Interviewer: The target is a DinB family protein from Bacillaceae.

Target sequence: GASEHALAKSYRENDWTVTQLVHHIADSHMNSYIRFKLALTEDVPTIKPYNEAEWAQLPDSEMLVATSFNLIENLHERWVYLLTSLTEE

Starting binder: KKLSKREERALEILYKDLQSDDPEIFKIVYKKTKGFKNAYLFMLALREVIKELFKEIKEEIKEEMKEAGYSEEAIEEFEKALQ

Predicted complex (target, then binder):
């Protein structure tokens, strides 16, 4: 929708390419998914911050965007399934 | 029903990570869910926002290819690769 269109345009005004943005979203969601499971399975989980800017400079951030589109979709499917077990009876 | 302490912490990490890493996406999802009352609904909304963002990005890449002089056939191949 309109908000998502504005979001895509605002990222173009930063130093990141559109391709870097897509791969960054995959990176951030992978990190968060892992941290989520660490929190569910450990009393005192180690949550390591990562350098988003340095990750966006790595060569796999130049891959075709389809790779990260698919990764995020599958990751979200697993995550929604897990959340269903937490929020239902 | 009532979340365990581990479950509460996991949800706080989910919300904090998105807010920190992708604040504009967080704002859009927060508005669509009218707050984060249900983590399941939050994730469904996040999924939808990401899908729409990627749709906008696909259109931007196609426009850039047109401006760079790519043929209609090359643009169609790109679009098929995303199917």

Designer: Every structure and binding effect here is a computer prediction, not a measurement.

Interviewer: The first design swaps the binder's Arg6 to Lys and Gln19 to Glu, both in helix 1. What happens?

Designer: Arg6 lies along the target's Leu40 to Glu42, hydrogen-bonds to the backbone there and forms a salt bridge with Asp43. Gln19 has no steady partner. The design ranks about level with the start, which remains our reference, the best design so far. Lys6 loses the backbone bonds but keeps the salt bridge, so a positive charge may be enough.

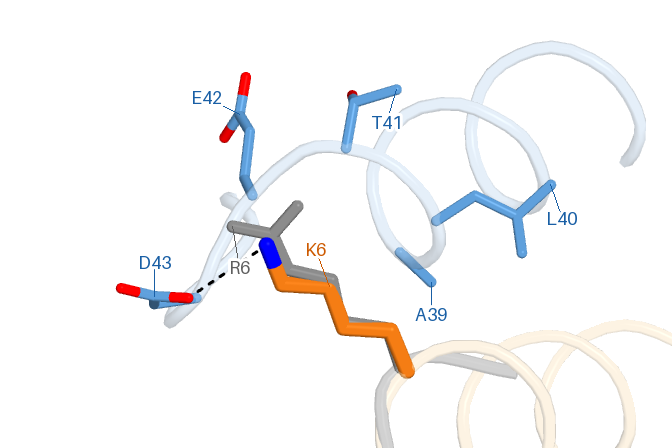
Arg6 to Lys beside target Leu40 and Asp43, with the old side chain gray, the new one orange and target residues blue. Throughout, dashed lines are the polar contacts of just the one model drawn; only those that persist from model to model count as bonds in the text.

Interviewer: What about Glu64 to Ala, in the binder's helix 3?

Designer: Glu64 pairs with the target's Arg12. The ranking hardly moves, although alanine gives up that contact. Binder Glu60 also pairs with Arg12 in the reference, which may make Glu64 dispensable.

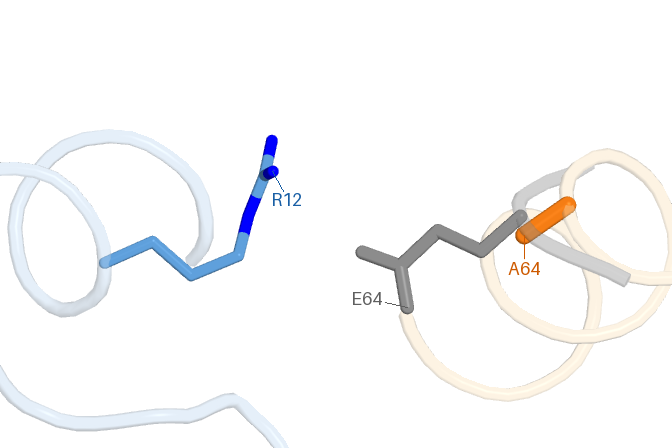
Glu64 to Ala, with target Arg12.

Interviewer: And Glu56 to Gln, on the same helix?

Designer: Glu56 rests against target Glu4 and His5, hydrogen-bonding to the histidine. This design ranks about the same. Glutamine only grazes Glu4, suggesting that the bond to His5 contributes little.

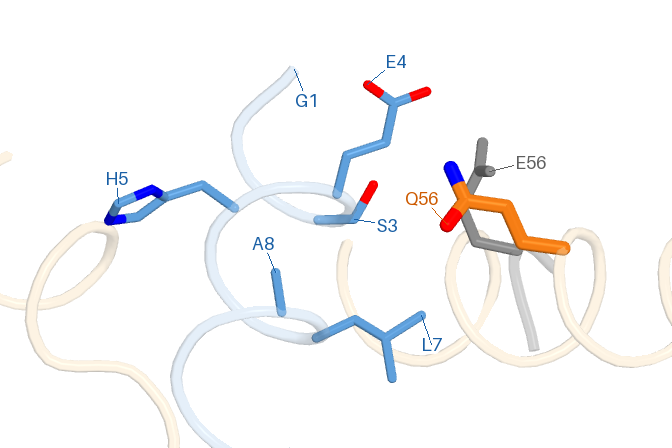
Glu56 to Gln near target Glu4 and His5.

Interviewer: How does Phe54 to Lys fare, also in helix 3?

Designer: Phe54 sits on a hydrophobic patch made of target Val22, Ile25, Phe69 and Ile72. The swap ranks better and becomes the reference. Lys54 still leans on Phe69 and adds a salt bridge to target Glu73. Lysine probably suits the edge of this patch because it combines a greasy stem with a charged tip. Farther away, binder Leu18 and Asp22 gain contacts with target His29, so the benefit may not be purely local.

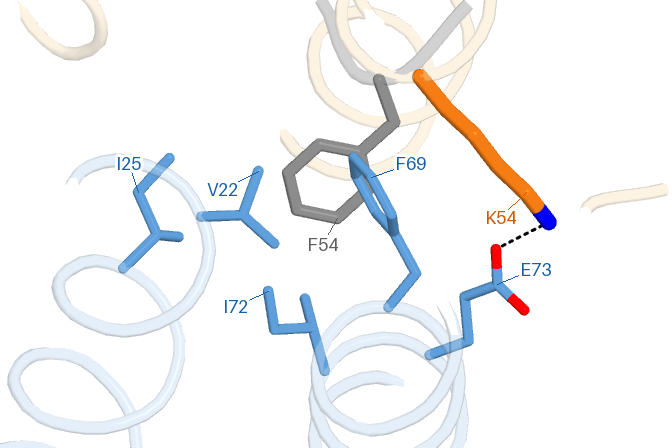
Phe54 to Lys among target Val22, Phe69, Ile72 and Glu73.

Interviewer: With Lys54 carried forward, what do Asp21 to Ile and Ala39 to Leu do?

Designer: Asp21 ends helix 1, touching target Ser28, bonding through its backbone to His24 and sitting near the like-charged Glu52. Ala39, in helix 3, brushes target Leu83. The pair ranks worse. Ile21 merely skims target Ser32, and Leu39 gains no firmer hold. Losing contacts in a polar spot could be the cost, but neither swap is isolated.

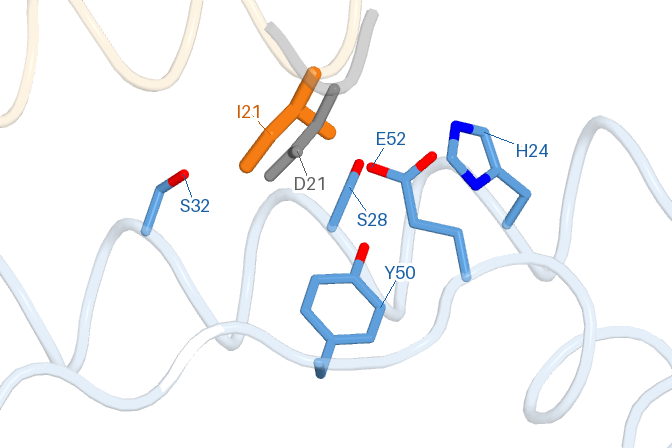
Asp21 to Ile near target His24, Ser28, Ser32 and Glu52.

Interviewer: Suppose we swap the binder's Asp17 to Val and Pro23 to Phe.

Designer: Asp17, in helix 1, hydrogen-bonds to target Ser32 and forms a salt bridge with Arg35. Pro23 opens helix 2, lightly touching target Tyr11. This ranks far worse, and the binder can no longer be placed reliably. Valine cannot make those polar bonds, and replacing proline may disturb the turn between helices. Either could be responsible.

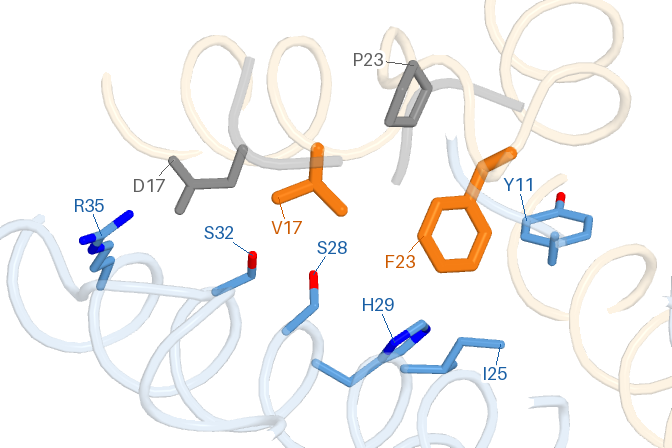
Asp17 to Val and Pro23 to Phe, with target Tyr11, Ser32 and Arg35.

Interviewer: What about Glu60 to Leu, in helix 3?

Designer: Glu60 makes a salt bridge with target Arg12. There is no real change in rank. Leucine loses the bridge and just reaches target Ala8, so this charge pair also seems dispensable on its own.

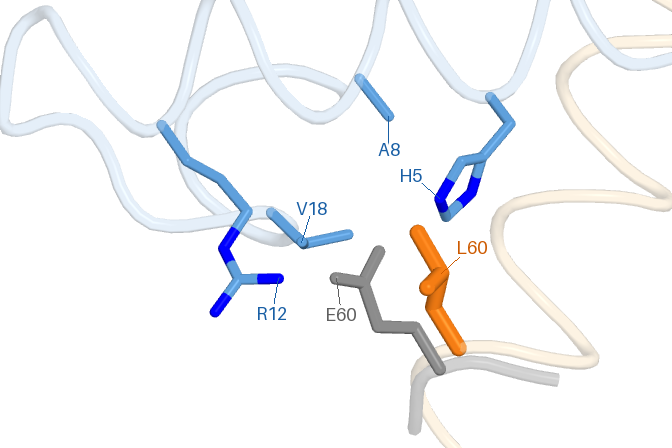
Glu60 to Leu near target Ala8 and Arg12.

Interviewer: And the binder's Asp22 to Phe together with Arg47 to Leu?

Designer: Asp22, in the loop after helix 1, hydrogen-bonds to target His24, Ser28 and His29. Arg47, in helix 3, lies against target His76. The design ranks worse. Phe22 trades those bonds for packing against target Tyr11 and Ile25, while Leu47 still meets His76. The cost could come from the lost bonds or the lost positive charge.

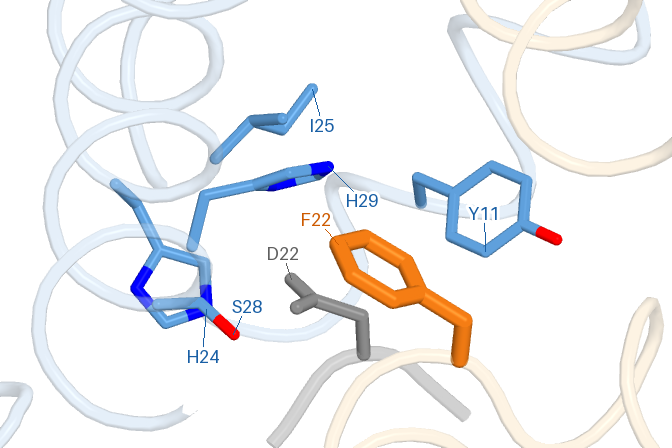
Asp22 to Phe among target Tyr11, His24, Ile25, Ser28 and His29.

Interviewer: How about Asp17 to Ser with Tyr40 to His?

Designer: Asp17 holds target Ser32 and Arg35, and Tyr40, in helix 3, covers target Val80. The result ranks alongside the reference. Ser17 hydrogen-bonds to both of the aspartate's partners, and His40 bonds to target Thr84. Position 17 may therefore need hydrogen bonding more than a charge.

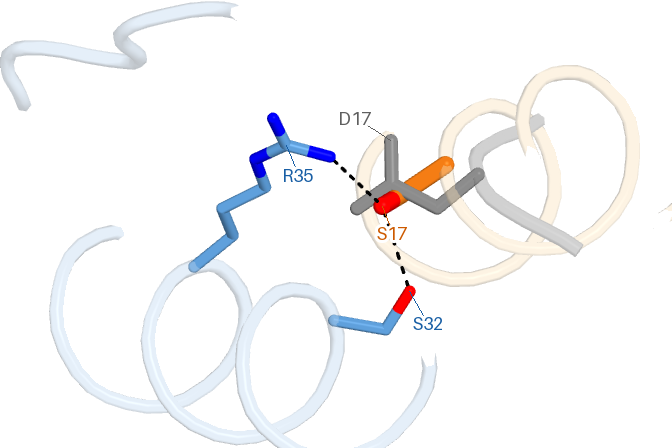
Asp17 to Ser beside target Ser32 and Arg35.

Interviewer: What if the binder takes Asp21 to Leu and Ile25 to Met?

Designer: Asp21 touches target His24 and Ser28. The binder's Ile25, in helix 2, nestles against the target's Leu7, Tyr11 and Ile25. The rank is essentially unchanged, yet neither new residue keeps a steady contact. The contacts don't explain this tolerance, and it cautions against blaming the earlier Ile21 result on losing aspartate alone.

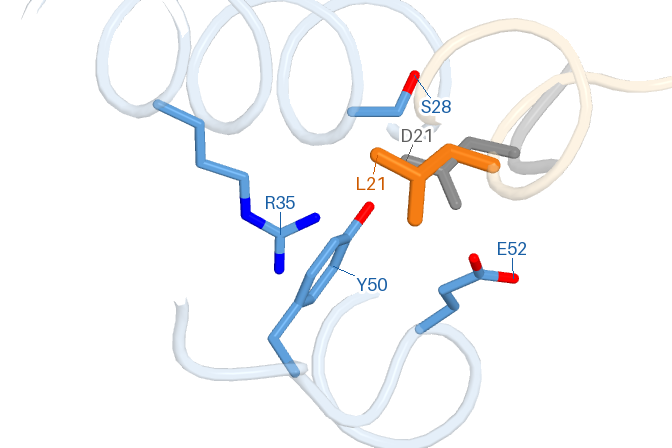
Asp21 to Leu near target Ser28 and Glu52.

Interviewer: And Ile13 to Ser, in helix 1?

Designer: Ile13 leans on target Arg35. The design ranks about the same. Serine makes only glancing contact with Arg35 and Phe36, and binder Asp17 loses its bond to target Ser32. Neither that bond nor bulk at position 13 appears essential.

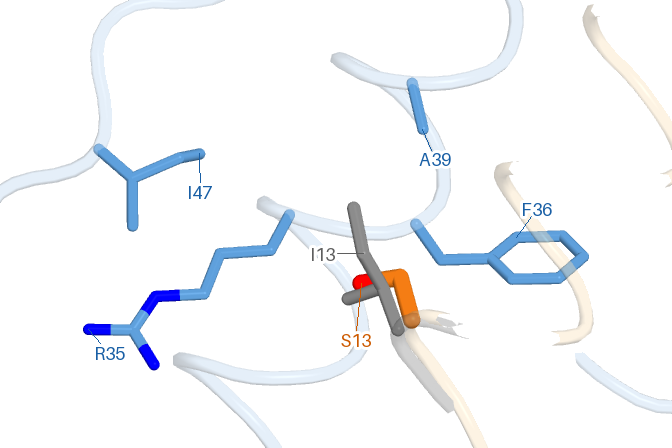
Ile13 to Ser beside target Arg35 and Phe36.

Interviewer: What does Tyr40 to Phe do?

Designer: Tyr40 rests on target Val80. Removing its hydroxyl leaves the ranking much as it is. The ring still covers Val80, so the hydroxyl probably adds little.

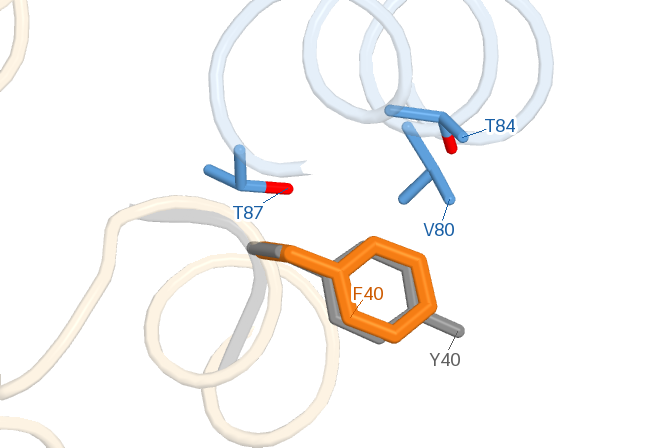
Tyr40 to Phe near target Val80 and Thr84.

Interviewer: Now take the binder's Leu11 to Val with Asp22 to Phe.

Designer: Leu11, in helix 1, contacts target Phe36, while Asp22 bonds to target His24, Ser28 and His29. This design ranks better, and both swaps join Lys54 in the reference. Val11 hardly reaches Phe36. Phe22 settles against target Tyr11, His24, Ile25 and Ser28, and its backbone hydrogen-bonds to Tyr11. Burying the ring plausibly helps, though neither swap appears alone. Since Phe22 ranks worse when paired with Leu47, losing Arg47 may be the trouble in that design.

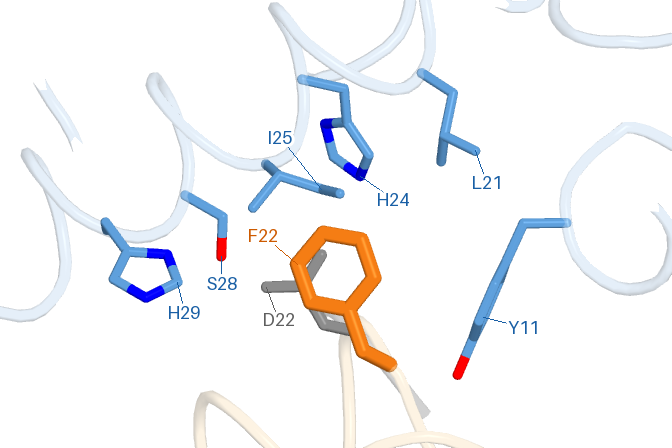
Asp22 to Phe with target Tyr11, His24, Ile25 and Ser28.

Interviewer: What about Lys32 to Phe, in the binder's helix 2?

Designer: Lys32 has no lasting contact with the target. The swap ranks worse. Phenylalanine finds no partner either, so the contacts offer no explanation. An effect on the binder's own fold is one possibility.

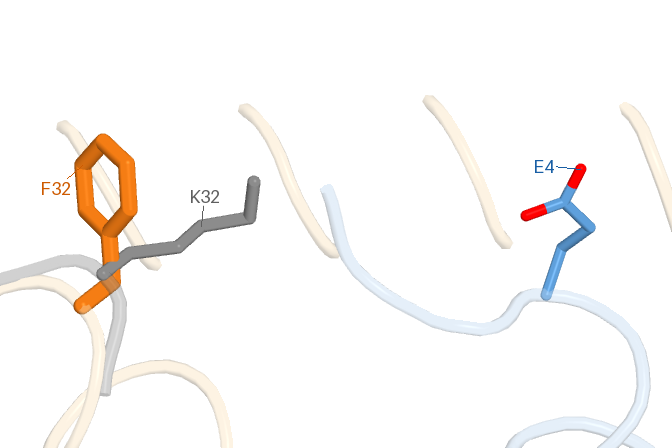
Lys32 to Phe, with target Glu4.

Interviewer: And Ala39 to Tyr with Glu56 to Val, both in helix 3?

Designer: Ala39 grazes target Leu83, and Glu56 lies against target His5. Together the swaps rank far worse. Tyr39 presses on target Leu83, Leu86 and Thr87, and Val56 meets target Glu4 and His5, but binder Phe22 loses its backbone bond to Tyr11. A bulky residue at 39 may shift the binder. That would fit the Leu39 design too, though both include a second swap.

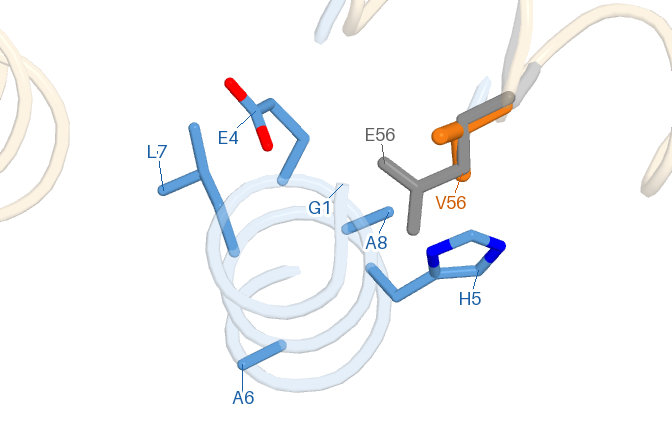
Glu56 to Val beside target Glu4 and His5.

Interviewer: How do Asp21 to Ser and Glu60 to Ile compare?

Designer: Asp21 now hydrogen-bonds to target Ser28, still near the target's Glu52, and Glu60 pairs with target Arg12. The design ranks level with the reference. Ser21 replaces the charge repulsion with a hydrogen bond to Glu52, while Ile60 only skims target Leu7 and Val18. Binder Arg9 loses some bonds to the target's backbone, so gains and losses may cancel.

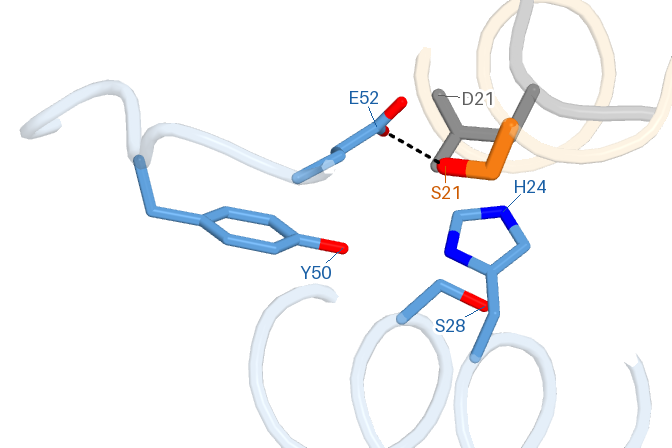
Asp21 to Ser near target His24, Ser28 and Glu52.

Interviewer: What about Val11 to Ile?

Designer: Val11 sits just within reach of target Phe36. The rank stays about the same. Isoleucine touches that ring just as lightly, so its extra carbon seems to add nothing.

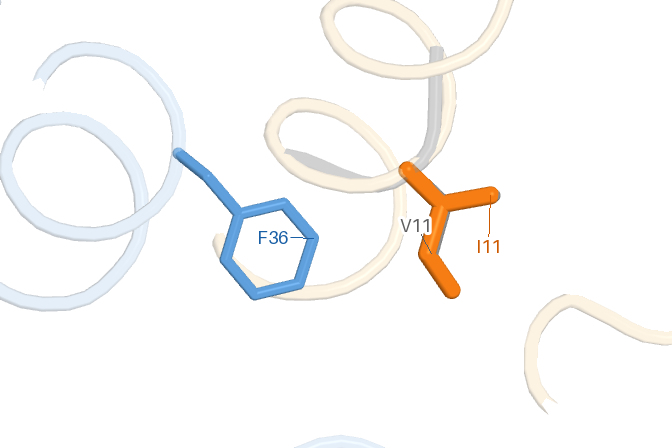
Val11 to Ile beside target Phe36.

Interviewer: And Leu46 to Asp with Arg47 to Glu, in helix 3?

Designer: Leu46 brushes target His29 and His76, and Arg47 rests on His76. This ranks far worse, with no dependable bound arrangement predicted. Adjacent acids may be costly to bury, or may be repelled by target Glu73, which pairs with Arg47 in the starting design. Their effects can't be separated.

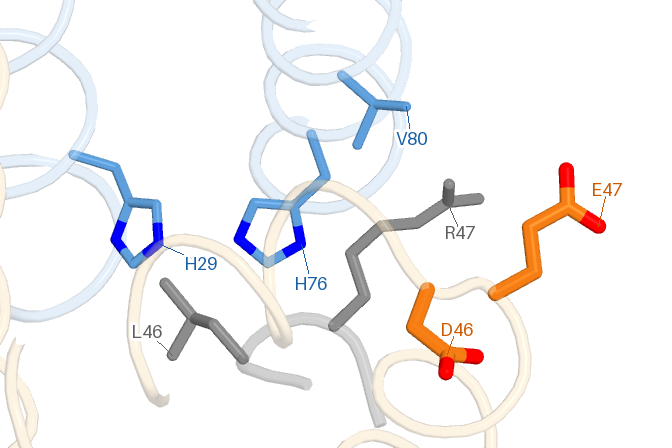
Leu46 to Asp and Arg47 to Glu laid onto the reference's pose, with target His29, His76 and Val80.

Interviewer: What does Tyr40 to Lys do?

Designer: Tyr40 still covers target Val80. The design ranks neither clearly better nor worse. Lysine instead touches and hydrogen-bonds to target Thr84. Taken with histidine and phenylalanine, this suggests that either packing or a polar bond serves here.

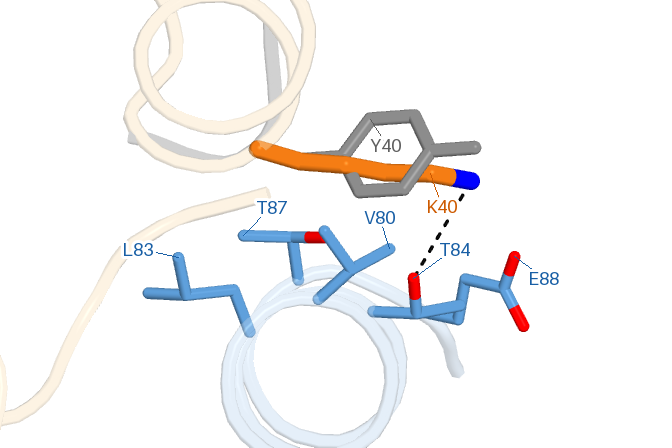
Tyr40 to Lys near target Val80 and Thr84.

Interviewer: Which design comes out best overall?

Designer: The one carrying Leu11 to Val, Asp22 to Phe and Phe54 to Lys. It ranks far better than the start, and its interface is predicted with confidence.

Final binder: KKLSKREERAVEILYKDLQSDFPEIFKIVYKKTKGFKNAYLFMLALREVIKELKKEIKEEIKEEMKEAGYSEEAIEEFEKALQ

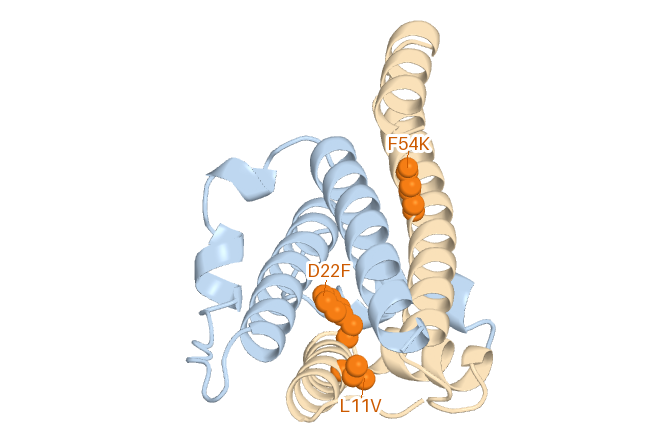
The final complex, with the target pale blue, the binder pale orange and side chains that differ from the start as orange spheres.

Interviewer: So what does this target want from a binder?

Designer: The predictions favor hydrophobic packing bordered by matched polar groups. The clearest case is lysine at binder position 54, spanning target Phe69 and Glu73. They also favor phenylalanine at 22, against target Tyr11 and Ile25, in the company of Val11 and Arg47. Position 17 seems to want a hydrogen-bonding partner for target Arg35, either aspartate or serine, and position 6 accepts arginine or lysine opposite target Asp43.

Binder Ala10, Leu14, Met43 and Ile57 supply modelled packing against target Phe36, Trp79, Val80 and Phe69, though no swap tests them. Binder positions 13, 40, 60 and 64 tolerate the changes tried.

The predictions argue against phenylalanine at 32. With less certainty, because the swaps come in pairs, they also discourage acids at 46 and 47, losing Arg47, enlarging Ala39, and combining valine at 17 with phenylalanine at 23.